User: The target is the topoisomerase C-terminal repeat-containing protein from Trichlorobacter lovleyi.

Target sequence: MSLKCPCCKEGQIEVREKNFFCENYVPEGGTEECNFILWRSDLEKFGRAKLTEEEAIKLIRGEQIELKGLKSKAGNKFDCRGELAEMVGLDEKKRWQVKFVFETERRVLGE

Starting minibinder: GKKLRKLRKELKDIANMVFFEEVDDEKNLKKAKKIAKKKVKKYLKKKGKKVDKFIDKFEKILTKLFKAKLPEDYPELLKEIDELVDELEQ

Model: Every structure and every verdict on binding here is computed, not measured.

User: What does N16→R do in the binder's first helix?

Model: It is predicted to bind far worse. N16 rests against the target's M87, whereas the arginine candidate cannot be placed reliably. A long, charged side chain may be awkward beside that methionine.

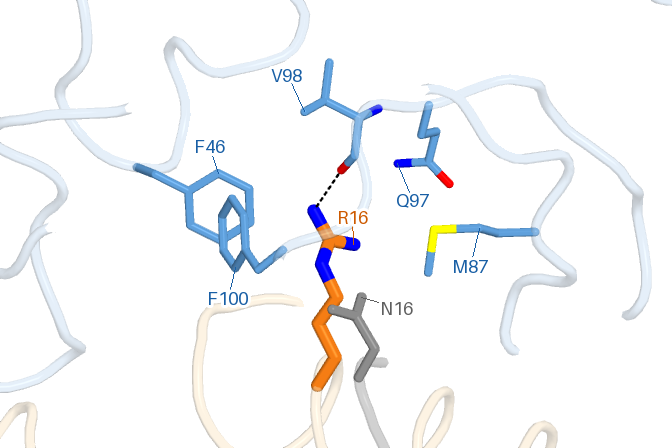
N16→R near target M87, V98 and F100, with the old side chain gray, the new one orange and target residues blue. Here and below, any dashes link polar atoms that lie close in one sampled model; the discussion ignores those that don't recur across predictions.

User: And F20→V, in the same helix?

Model: This ranks lower than the parent. F20 nestles among the target's F46, F78, F100 and F102, and with valine the binding mode becomes uncertain. Valine probably cannot fill this aromatic cluster as a phenyl ring does.

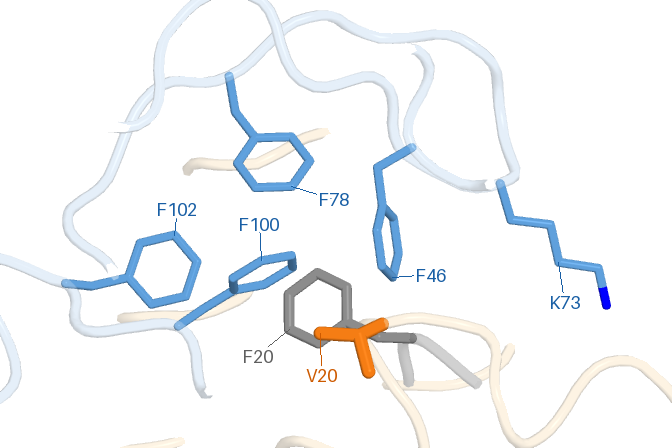
F20→V with target F46, F78, F100 and F102.

User: What about D82→S in helix 4?

Model: The modelled interaction gets much weaker. D82 only grazes the target's R106, and the serine candidate has no dependable placement. Losing a negative charge near arginine could matter, but so faint a contact hardly explains the size of the drop.

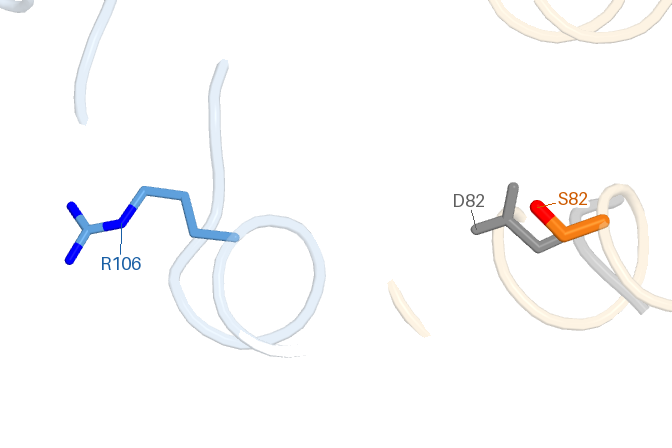
D82→S beside target R106.

User: How does D13→R fare in helix 1?

Model: It scores far below the parent. D13 lies against the target's M87, and no trustworthy arrangement emerges with arginine. The added length or reversed charge could be responsible.

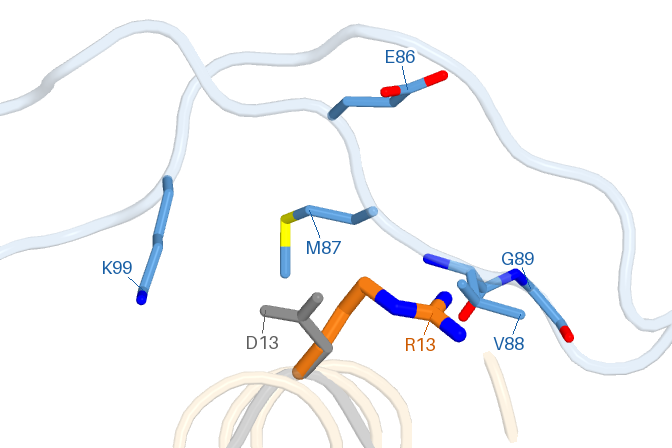
D13→R, laid onto the parent's pose, near target E86, M87 and V88.

User: What happens with F20→L?

Model: Predicted binding is far worse. Phenylalanine's contacts with the target's aromatic cluster give way to an uncertain pose. Leucine is large and nonpolar too, which suggests that the flat ring itself matters.

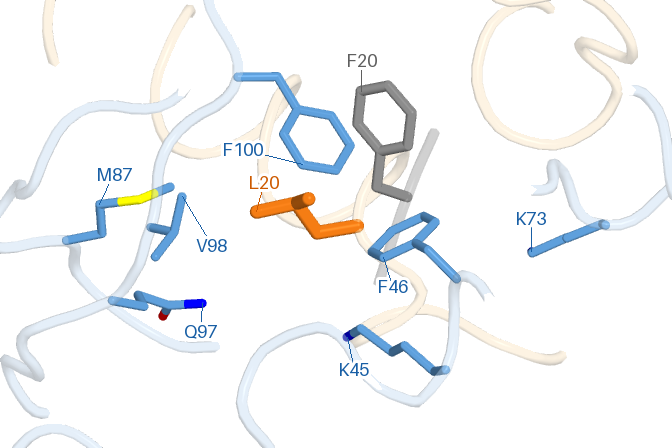
F20→L near target F46, M87 and F100.

User: And D82→Y?

Model: The candidate ranks lower. The marginal contact with target R106 again gives way to a doubtful placement. Serine and tyrosine both remove the charge, hinting at an electrostatic role for D82 without establishing one.

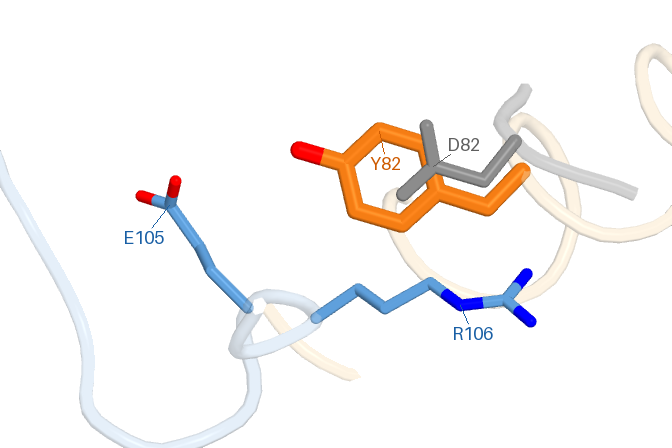
D82→Y beside target E105 and R106.

User: What does P71→V do in helix 4?

Model: It is predicted to bind far better and becomes the parent. Proline touches the target's N76 and F78, while valine meets F78 and F102. Its branched, nonpolar side chain plausibly suits the aromatic patch that binder F20 also uses. Elsewhere, binder E21 now leans against target K45.

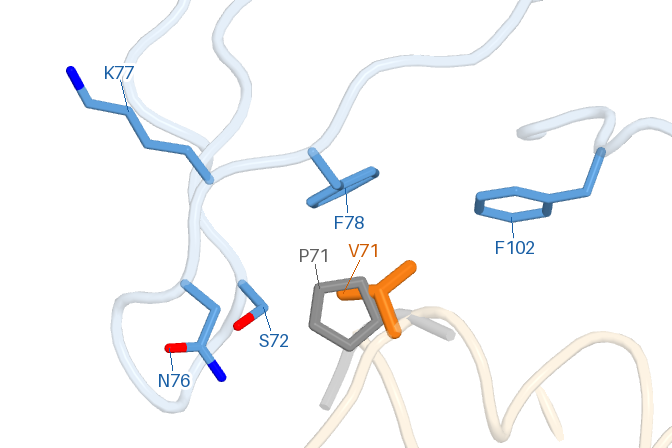
P71→V with target N76, F78 and F102.

User: With V71 in place, how does N16→R do?

Model: It scores below the new parent. Arginine keeps the contact with target M87, reaches F100 and hydrogen-bonds to the backbone of V98. Binder E21 gains target F46, but binder V23 leaves target L90. The added contacts may come at a cost to the surrounding fit.

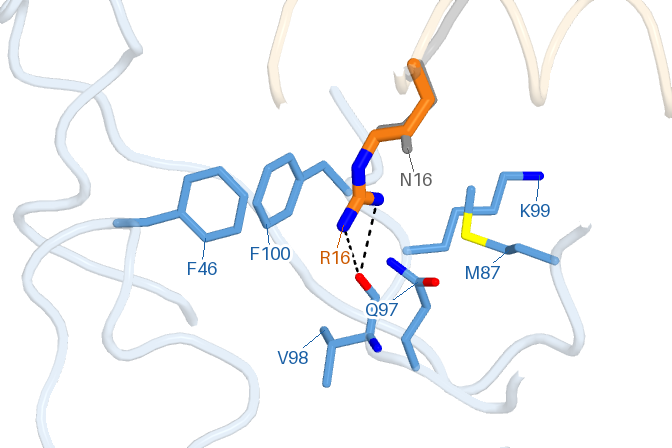
N16→R with target M87, V98 and F100.

User: What about E10→L in helix 1?

Model: The modelled interaction gets stronger, and L10 is carried forward. Glutamate has no lasting contact with the target, whereas leucine settles against its V88, probably extending the hydrophobic interface. Binder E21, E22 and I35 also pick up target F46, G89 and E92, respectively.

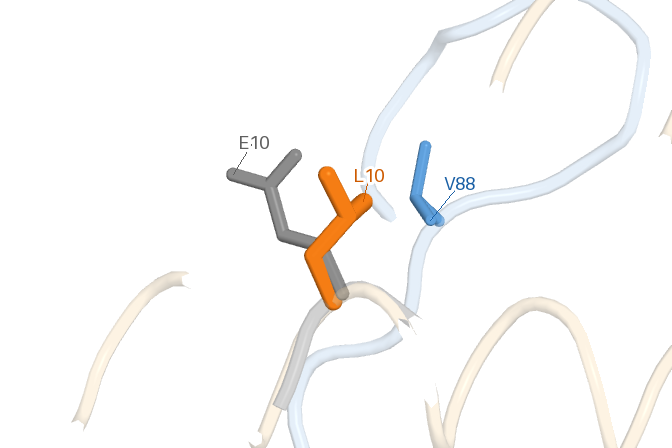
E10→L beside target V88.

User: How does L10→I + F20→W turn out?

Model: The pair ranks far lower. Isoleucine still touches target V88, and tryptophan meets the same aromatic cluster as F20. Binder F19 gains a backbone hydrogen bond to target K73, but binder E21 no longer nestles against target K45 and F46. The larger ring may displace its neighbor, though neither mutation is isolated.

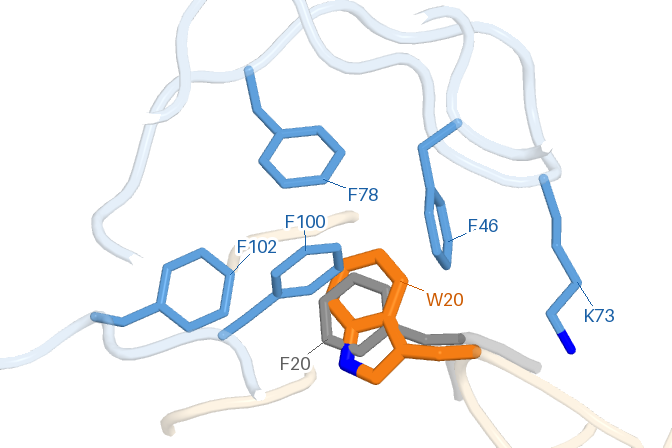
F20→W with target F46, F78, F100 and F102.

User: And I35→L + P75→V, in helices 2 and 4?

Model: Together they are predicted to be helpful, giving a new parent. Leucine keeps isoleucine's contact with target E92 but not L90, and valine touches target F102 as proline does. Binder E21 adds a backbone hydrogen bond to target K73 and binder K69 meets target A74, while binder E22 and K31 lose target G89 and L90. These trades don't clearly explain the gain or show which mutation supplies it.

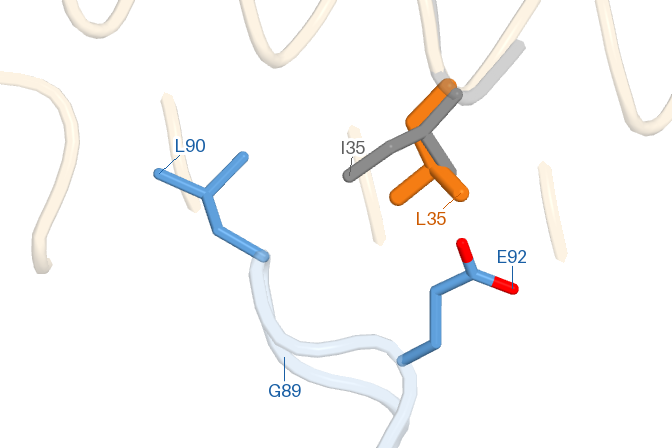
I35→L near target G89, L90 and E92.

User: What comes of L10→I + V23→Q?

Model: This candidate is predicted to bind worse. Position 10 loses its steady hold on target V88. In the loop after helix 1, V23 touches target L90 and makes a backbone hydrogen bond to K73, whereas glutamine merely brushes K73. Binder L35 regains target L90, but binder D13 slips off target V88, and binder E21 off target F46 and Q97. Either mutation could be loosening this stretch.

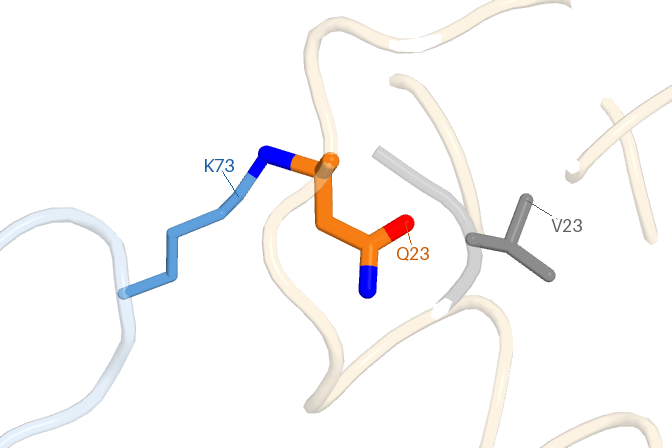
V23→Q near target K73, with the old binder laid onto the new pose.

User: What about N16→R + L70→E?

Model: The modelled interaction gets weaker. Arginine again adds target F100 and the V98 backbone to its M87 contact. In the loop before helix 4, glutamate hydrogen-bonds to target N76, which leucine only skims. However, binder M17, F20 and E21 lose contacts with target V88, F102 and K73, respectively. R16 is a suspect given its earlier results, but the effect of E70 alone is unknown.

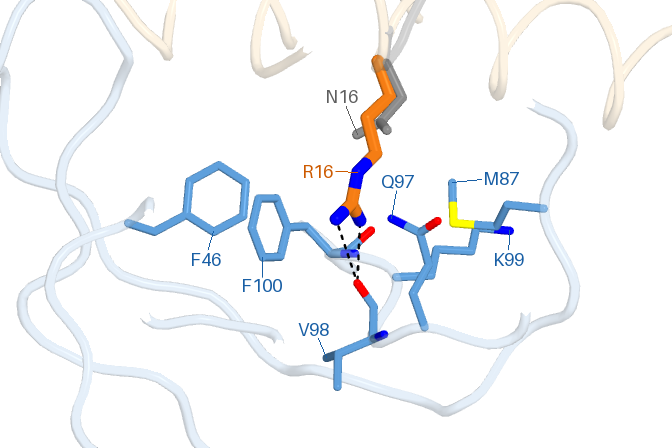
N16→R near target M87, V98 and F100.

User: How about K31→R in helix 2?

Model: It ranks about level with the parent, which keeps K31. Arginine lies against target L90, where lysine scarcely reaches. Both are long and positive, and the closer contact brings no evident gain.

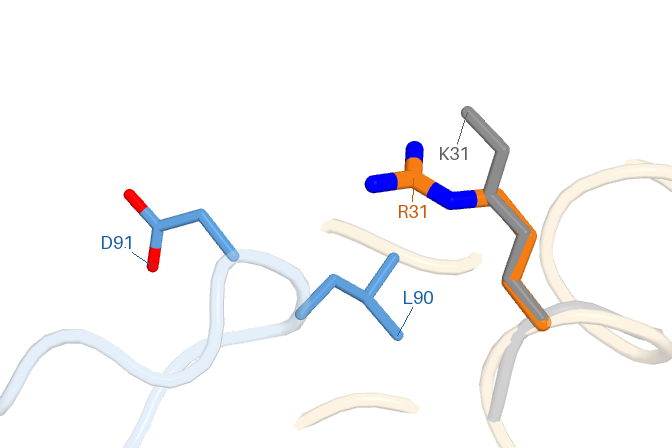
K31→R beside target L90 and D91.

User: What does F20→E do?

Model: It is predicted to be very harmful. Glutamate still touches target F46 and forms a hydrogen bond to Q97 and a backbone one to K45, but it abandons F78, F100 and F102. Binder F19 picks up target F100, while binder E21 loses its salt bridge to target K45. Polar bonds seem a poor substitute for a ring in this cluster.

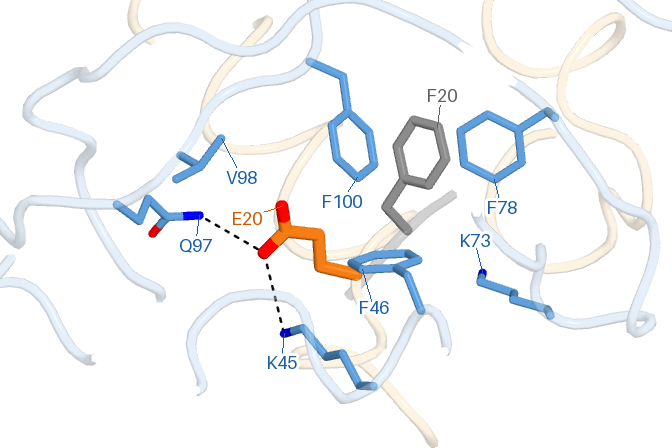
F20→E with target K45, F46, F78, Q97 and F100.

User: And L35→H + K38→H in helix 2?

Model: They score below the parent. H35 touches target L90 and hydrogen-bonds to E92, which leucine simply rests against, but H38 loses lysine's salt bridge to E92. Histidine is shorter and mostly neutral, so it is probably a weaker partner for glutamate. Binder D13 and M17 also come away from target V88, and the blame cannot be divided between the mutations.

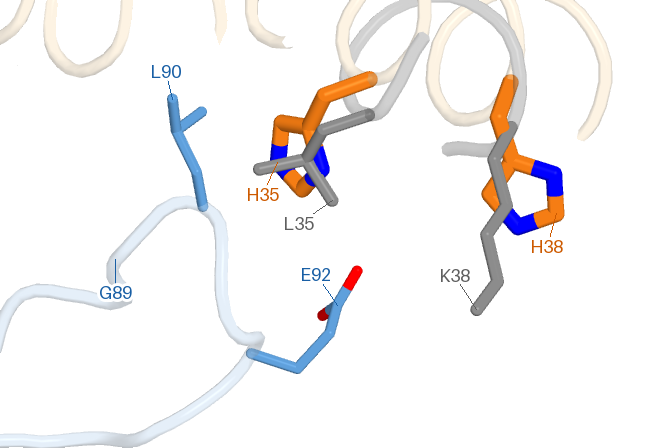
L35→H + K38→H near target G89, L90 and E92.

User: Which design is best overall, and what does this target want?

Model: The best carries E10→L + I35→L + P71→V + P75→V. It is predicted to bind far better than the start, with a confidently modelled interface.

Final sequence: GKKLRKLRKLLKDIANMVFFEEVDDEKNLKKAKKLAKKKVKKYLKKKGKKVDKFIDKFEKILTKLFKAKLVEDYVELLKEIDELVDELEQ

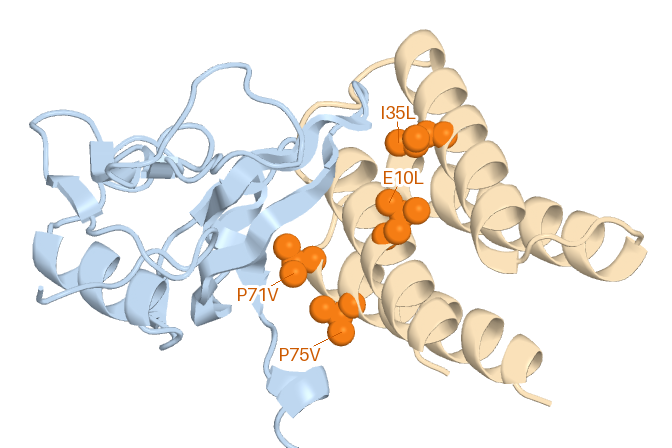
The final complex, with the target pale blue, the binder pale orange and the changed side chains as orange spheres.

The predictions favor phenylalanine at binder position 20, set among target F46, F78, F100 and F102, with valine at binder position 71 on the same patch. Binder Y74 and V75 also cover target F102, although V75 and L35 are supported only as a pair.

Along the target's M87 to L90 stretch, they favor leucine at binder position 10 and keeping the short, polar D13 and N16, with binder M17 and V23 providing nonpolar contact. The best design also retains charge pairs: binder E21 with target K45, and binder K38 and K39 with target E92.

The changes to avoid are aliphatic or acidic replacements for binder F20, arginine at 13 or 16 and, for less clear reasons, serine or tyrosine at 82. I10, W20, Q23, H35, H38 and E70 rank lower only in pairs, so the case against each is less firm. Overall, the predictions reward well-fitted nonpolar contact, while extra hydrogen bonds do not pay when neighboring contacts are lost.